# Side-chain chemistry of a minibinder against dCTP deaminase

The site on bacterial dCTP deaminase poses a problem of mixed chemistry. Its strands present aliphatic and aromatic side chains alongside polar ones, and the surrounding loops carry prolines, acidic residues and exposed backbone. A binder has to cover nonpolar surface while making up for the water it strips from polar groups nearby.

Target sequence: MIQPDVWIERWGESGGVTPFAREQVNAASYDVRLGDHWICPTRDPEEQRAPRFKLFPREVVLATTLEYVRIPRQVACDLKLKSTFGRLWINHSLAGWCDPGFEGNITLELQNLGPEPFVLEAGRRIAQLIFMRMEAEPRIAYGEPGSSSHYQGQRGTTRARTL

The starting design is a helical minibinder of 85 residues: GLKAQNAFERVRALKKAIKELDVKGFADFLKANGWSESMMQALVMIFEKQVEKRLPKLSGEKKKRAEEILKMFREYREEARKRAQ

Predicted structure:
């Protein structure tokens, strides 16, 4: 069941997203903004932190959301690129789905499919989160016992494991 | 710790594996999922050039590991070419 604004506001106010901005709450989604952290391996594998990043035609870039999110164990989260950003493509397989219990800044993989440079600006609303409540908490969402067992933390288990 | 959204950490790990000529670390990178083909090819191409630049300056065990990594780059390219057919 898709969660409405009332649930999203409660989630945000309880620390589900940092920073939380009530004006970013929609009827059935939460807007997220672009961070200032970039890796563009088509030019340079080095990390950059800058308020803007110019993405040339056909280049791919790793970016993040500005917001740090904490997805509850009973909720799955889908990310959708807001409206057109010209010819911008997003890798949905990398960042399009946040598992129950995920915690972190969401990584975005973006490609410029257009003929012109595209300027990515930190702080701009780039995507929206849609929350789907499950009937129960997943047994395996602990990520440890019986999960894809040999991922060794690479598969983004977002649960603090212990104590 | 490691999270689903730790692609930046994966690139850092790749950079370290290439710097240290860690064959296993590089193999692990090639097996990782969730990357687009364009991102994989960009990362492979730029790091392959770095290893190629270093190869003439290497000897012994490091040279052997660099040659193995370059072989894995070639195998990746051939598999990618077959997928594009």

All structures and binding effects here are inferred by computation, and none is measured. Each variant is made from the best design so far and compared with it. Substitutions always refer to the binder.

## The binder's loops and helix 3

With R10K and S36T in place, the binder is predicted to fall far short of the starting design. Binder R10 has no lasting contact to lose, but S36 rests against target W89 and hydrogen bonds to target E109 through both backbone and side chain. The variant cannot be placed reliably on the target. Threonine's extra methyl may disturb the fit at E109, although R10K could also contribute. Neither substitution is kept.

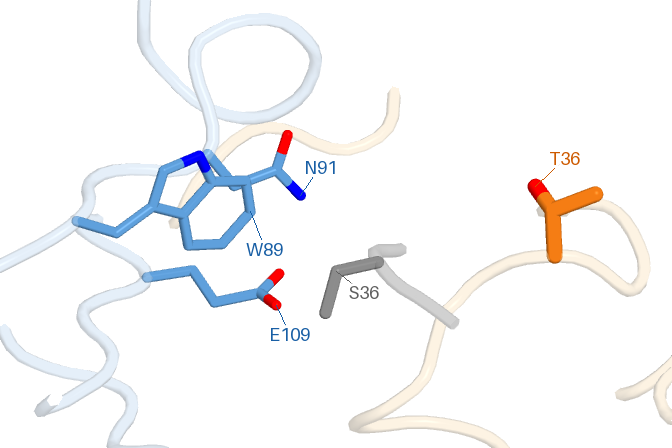
S36T near target W89, N91 and E109, with the variant laid onto the earlier pose, the old side chain in gray, the new one in orange and target residues in blue. The close-ups each come from a single predicted structure, whose polar contacts are dashed; only those that persist from model to model count as bonds in the text.

The N33Y and L43M variant is expected to associate much less readily than the starting design, which remains the best so far. Before the change, binder N33 sits in a loop without steady target contact, and L43 on helix 3 lies against target P41. No dependable pose emerges afterward. Flexible methionine may cover the proline ring less well, or tyrosine may upset the binder's loop.

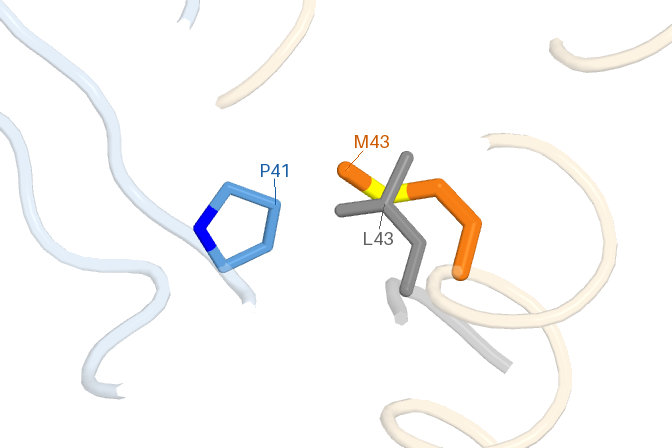
L43M beside target P41, with the variant laid onto the earlier pose.

In the K3Y and R10L variant, the modelled interaction is greatly weakened, and both substitutions are dropped. Binder K3, in the N-terminal loop, leans on target E103 and hydrogen bonds to its backbone, whereas R10 has no regular partner. A rigid tyrosine ring may be unable to reproduce that bond, but the variant's placement is too uncertain to tell.

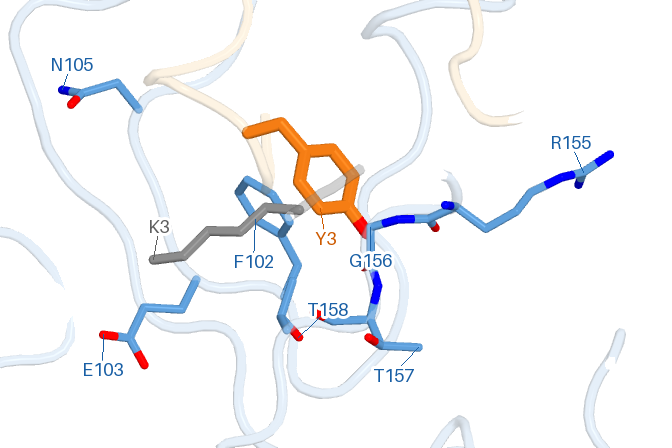
K3Y laid onto the earlier pose, near target F102, E103, N105 and R155 through T158.

With K3N and I46A in place, the binder is predicted to outbind the starting design. Binder N3 keeps the bond to the backbone of target E103, packs against target F102, and hydrogen bonds to target Y142. On helix 3, A46 still touches target P45 but gives up isoleucine's contact with target D44.

The pose also shifts. Binder Q5 gains hydrogen bonds to target N105, while binder A7 leaves target L62 and binder F8 leaves target W38 and A63. A short amide plausibly suits these polar surroundings, and alanine may avoid crowding a carboxylate with hydrocarbon. Their effects cannot be separated, and both are carried forward.

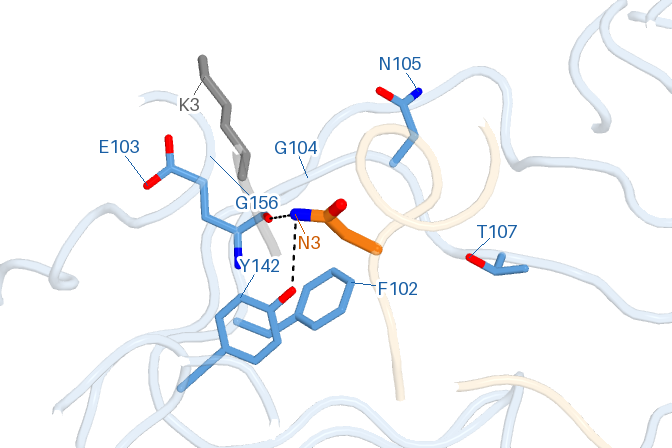
K3N among target F102, E103, N105, T107 and Y142, with the old binder laid onto the new pose.

The S36T and L43Y variant is predicted to associate far less readily than the best design so far and is set aside. Binder S36 now lies against target N91 and still bonds to target E109, while binder L43 covers target P41. The variant has no reliable pose. Both positions have featured in earlier large losses, which suggests limited room for a different shape, though neither is changed alone.

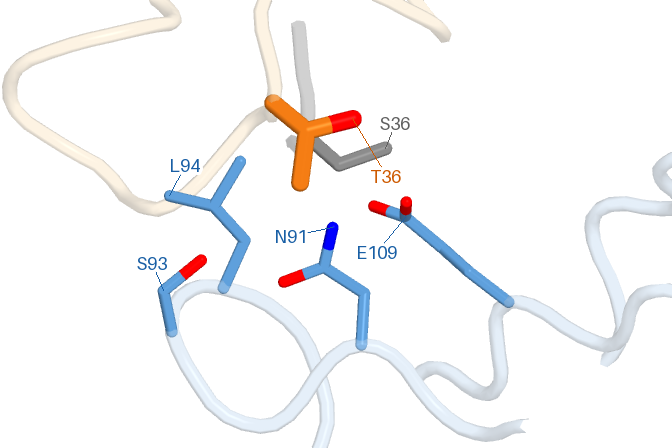
S36T laid onto the earlier pose, with target N91, S93, L94 and E109.

In the N3L and R12N variant, the computed interaction is much weaker, so the pair is discarded. The new contacts cannot be modelled with confidence. Still, leucine cannot make the side-chain hydrogen bonds that binder N3 offers target E103 and Y142. Neutral asparagine likewise cannot replace the salt bridge from binder R12, on helix 1, to target E47. Either loss could account for the result.

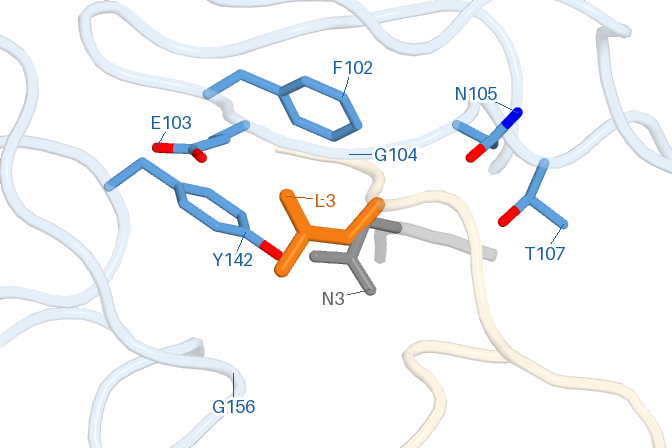
N3L laid onto the earlier pose, near target F102, E103, T107 and Y142.

## The nonpolar surface around helix 3

With F26V and S38L in place, the binder is expected to outbind the best design so far, and both substitutions are kept. On helix 3, binder S38 only grazes target N91, whereas L38 settles against target V60 and Q111. Binder S36 also gains contact with target S93. Extra nonpolar coverage of the strands is a plausible explanation. Binder position 26, on helix 2, makes no steady contact with either side chain, but an effect through the fold remains possible.

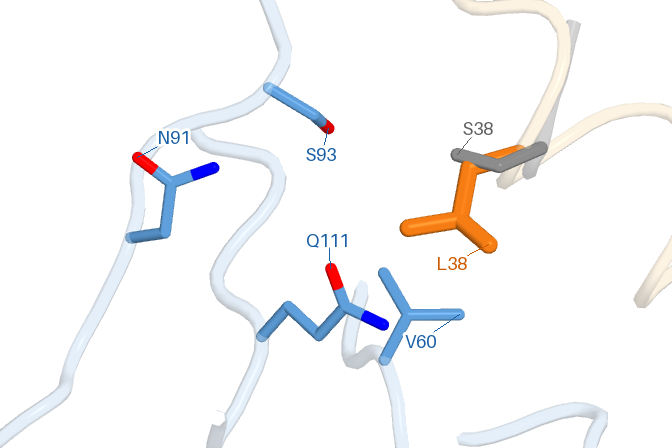
S38L with target V60, N91, S93 and Q111.

The E9D and A46L variant is modelled to associate less readily than the best design so far and is not retained. Binder E9 brushes target T157, a contact that D9 lacks. Binder L46 keeps alanine's contacts with target P41 and P45 and adds target D44, while binder M39 loses target V61. As with the earlier isoleucine, a larger hydrophobic side chain reaches the aspartate in the less favored design, so that contact may cost more than it returns.

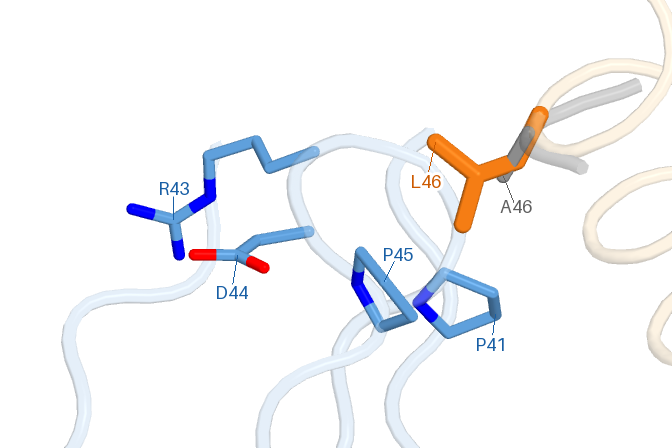
A46L beside target P41, R43, D44 and P45.

In the A13N and W35F variant, the predicted interaction is strengthened, making this the best design so far. Binder F35 lies against target L62, just as tryptophan does from the same loop position. Binder N13 loses alanine's faint contact with target T157, and binder F8 regains target A63. The smaller ring may cover the leucine more comfortably, but these modest contact changes do not clearly explain the gain or assign it to either substitution.

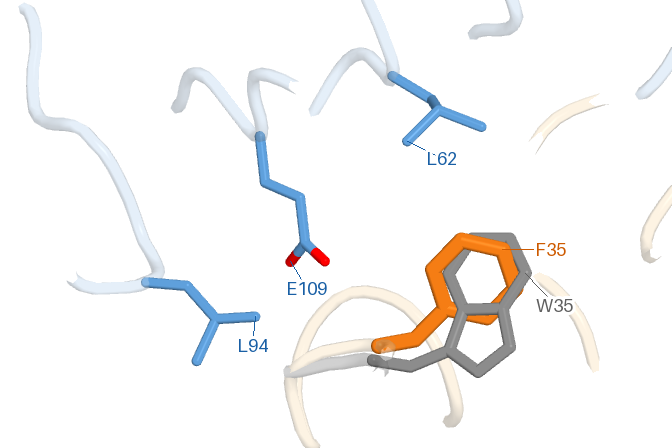
W35F with target L62, L94 and E109.

With Q50M and E61S in place, the binder is predicted to roughly match the best design so far, which stays unchanged. On helix 3, binder M50 packs against target P45, which glutamine hardly reaches. Binder position 61, on helix 4, has no steady contact before or after. Further nonpolar contact with this proline seems to add little.

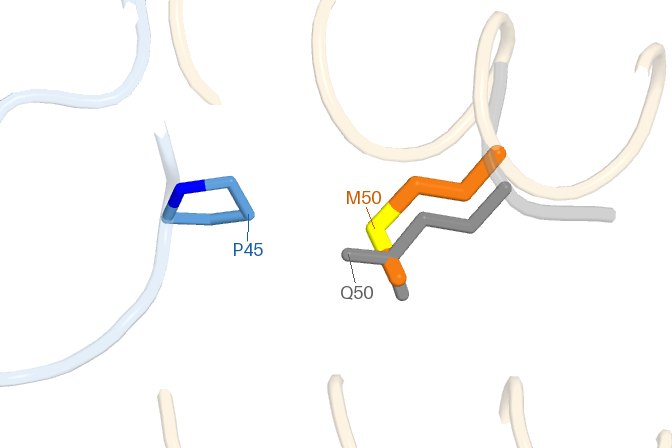
Q50M beside target P45.

## The N-terminal segment

The N3K and A4P variant is expected to associate less readily than the best design so far and is dropped. At this stage binder N3 packs against target F102 and G104, bonds to the backbone of target E103, and uses its own backbone to bond to target T107 and Y142. K3 holds none of these contacts. Binder A4, at the start of helix 1, makes backbone hydrogen bonds to target N105 and T107, whereas P4 simply rests on target Y142.

The pose shifts, and although binder A7 regains target L62, binder G1, L2 and Q5 lose hydrogen bonds to target W97, T107 and the N105 backbone, respectively. Proline's missing amide hydrogen and lysine's length could each disrupt this network.

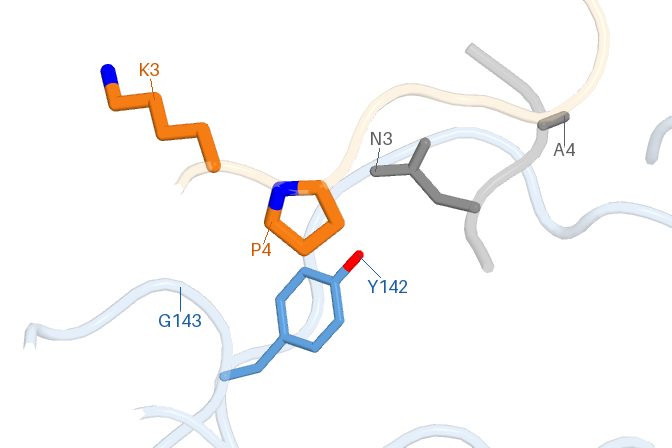
N3K and A4P near target Y142 and G143, with the old binder laid onto the new pose.

In the E9P and A42I variant, the computed interaction is sharply weakened, and neither substitution is kept. Binder P9 loses glutamate's light contact with target R155, G156 and T157. On helix 3, I42 extends alanine's contact with target P41 to target T42 and V60. The pose moves, separating binder G1, L2 and N3 from their contacts with target W97, T107 and F102, respectively. Proline may distort helix 1, or the branched isoleucine may wedge the binder out of position.

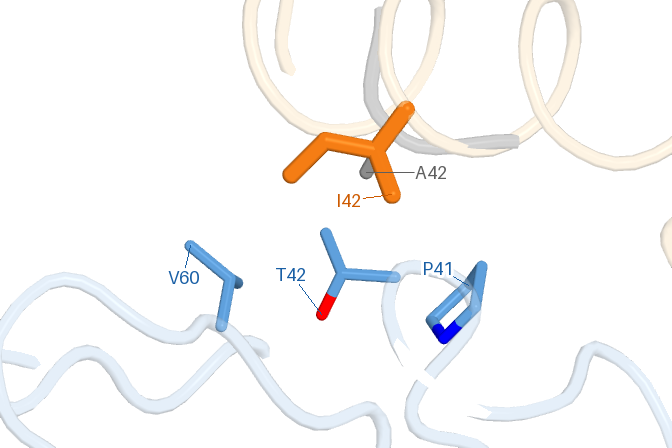
A42I with target P41, T42 and V60.

With L2M and E9D in place, the binder is predicted to bind about as well as the best design so far and does not replace it. Binder position 2 bonds to target T107 through its backbone, which methionine does as readily as leucine. Binder D9 loses the glancing contact with target R155 through T157, and binder Q5 loses its bonds to target N105, at no evident net cost. This tolerance of E9D points toward A46L as the liability in their earlier pairing.

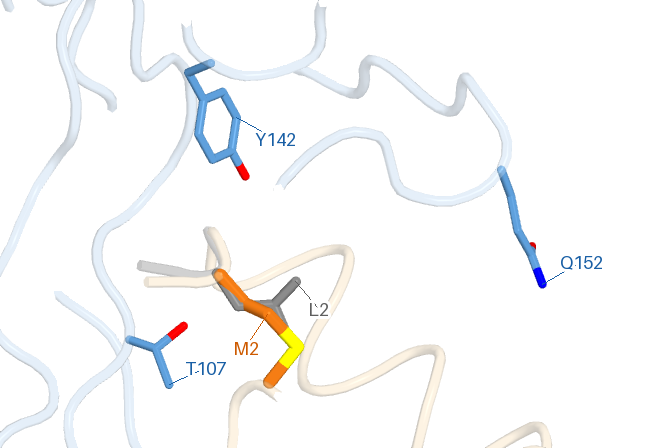
L2M near target T107, Y142 and Q152.

## Helix 1 and the target's acidic loop

The R12V and L38F variant is modelled to associate far less readily than the best design so far and is discarded. Binder V12 cannot form the salt bridge to target E47, while binder F38 keeps leucine's contacts with target V60 and Q111. Elsewhere, binder G1 trades its bond to target W97 for one to target Y142, binder N3 loses its bond to that tyrosine, and binder A46 leaves target P45. The missing charge is a likely cause, though the larger ring may contribute.

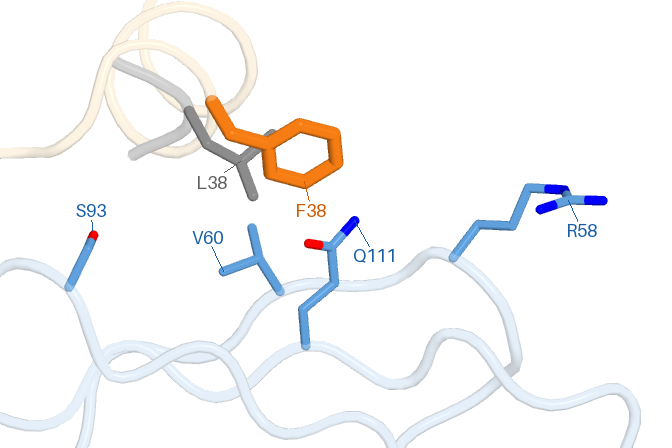
L38F with target R58, V60, S93 and Q111.

In the F8S and R12M variant, the predicted interaction is greatly weakened, so the best design so far stands. Binder F8 nestles among target H37, I39, E47, L62 and A63, whereas S8 only skims target T107. Binder M12 has no steady contact in place of the salt bridge. The pose shifts, and binder Q5 loses its bonds to target N105. Removing a broad packing surface together with a charge pair probably leaves helix 1 poorly anchored.

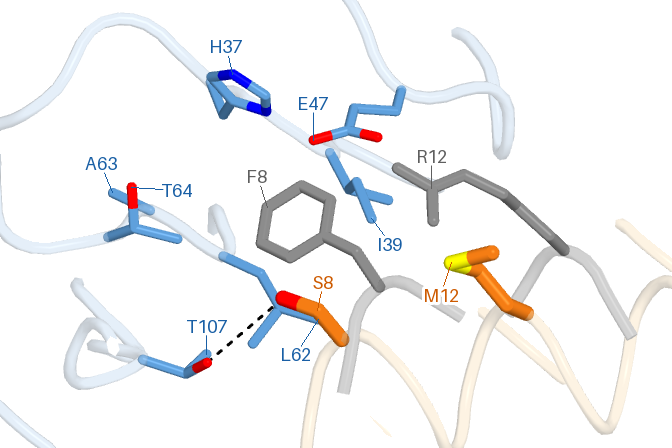
F8S and R12M with target H37, I39, E47, L62, A63, T64 and T107.

With F8Y and R12K in place, the binder is expected to underperform the best design so far, and the pair is not adopted. Binder Y8 keeps most of phenylalanine's packing and adds a hydrogen bond to the backbone of target H37, but loses target A63. Binder K12 retains the positive charge yet makes no steady contact with target E47. Arginine's reach and broad guanidinium group may therefore matter, although burying the tyrosine hydroxyl could carry its own cost.

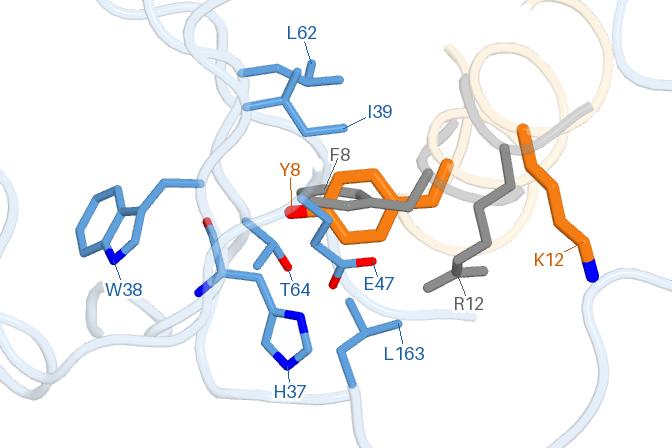
F8Y and R12K with target H37, W38, I39, E47, L62 and T64.

## The interface as a whole

The best design overall carries K3N, A13N, F26V, W35F, S38L and I46A. It is predicted to bind far better than the starting design, and its interface is modelled with confidence.

Final sequence: GLNAQNAFERVRNLKKAIKELDVKGVADFLKANGFSELMMQALVMAFEKQVEKRLPKLSGEKKKRAEEILKMFREYREEARKRAQ

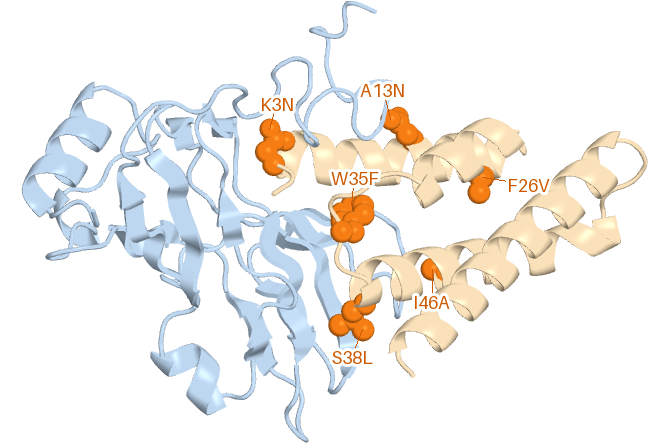
The whole final complex, with the target in pale blue, the binder in pale orange and the side chains that differ from the start as orange spheres.

Because the substitutions come in pairs, preferences at single positions are inferences. At the binder's N-terminus, the predictions favor a compact polar asparagine at position 3 and a backbone free to hydrogen bond with target W97, N105, T107 and Y142. On helix 1, they favor phenylalanine at position 8 against target H37, I39 and L62, and arginine at position 12 opposite target E47. Binder K15 adds a salt bridge to target E46 but is never varied.

In the loop before helix 3, the favored design has binder F35 over target L62 and a small serine at position 36 bonded to target E109. Helix 3 supplies nonpolar cover, with binder L38 against target V60 and Q111, the unvaried M39 spanning target P41 and V60 through L62, L43 on target P41, and F47 on target P45. Alanine is favored at binder positions 42 and 46, close to those prolines. The predictions argue against added bulk at these alanines, threonine at position 36, proline in helix 1, and replacements that give up the packing of binder F8, the hydrogen bonds of N3 or the salt bridge of R12.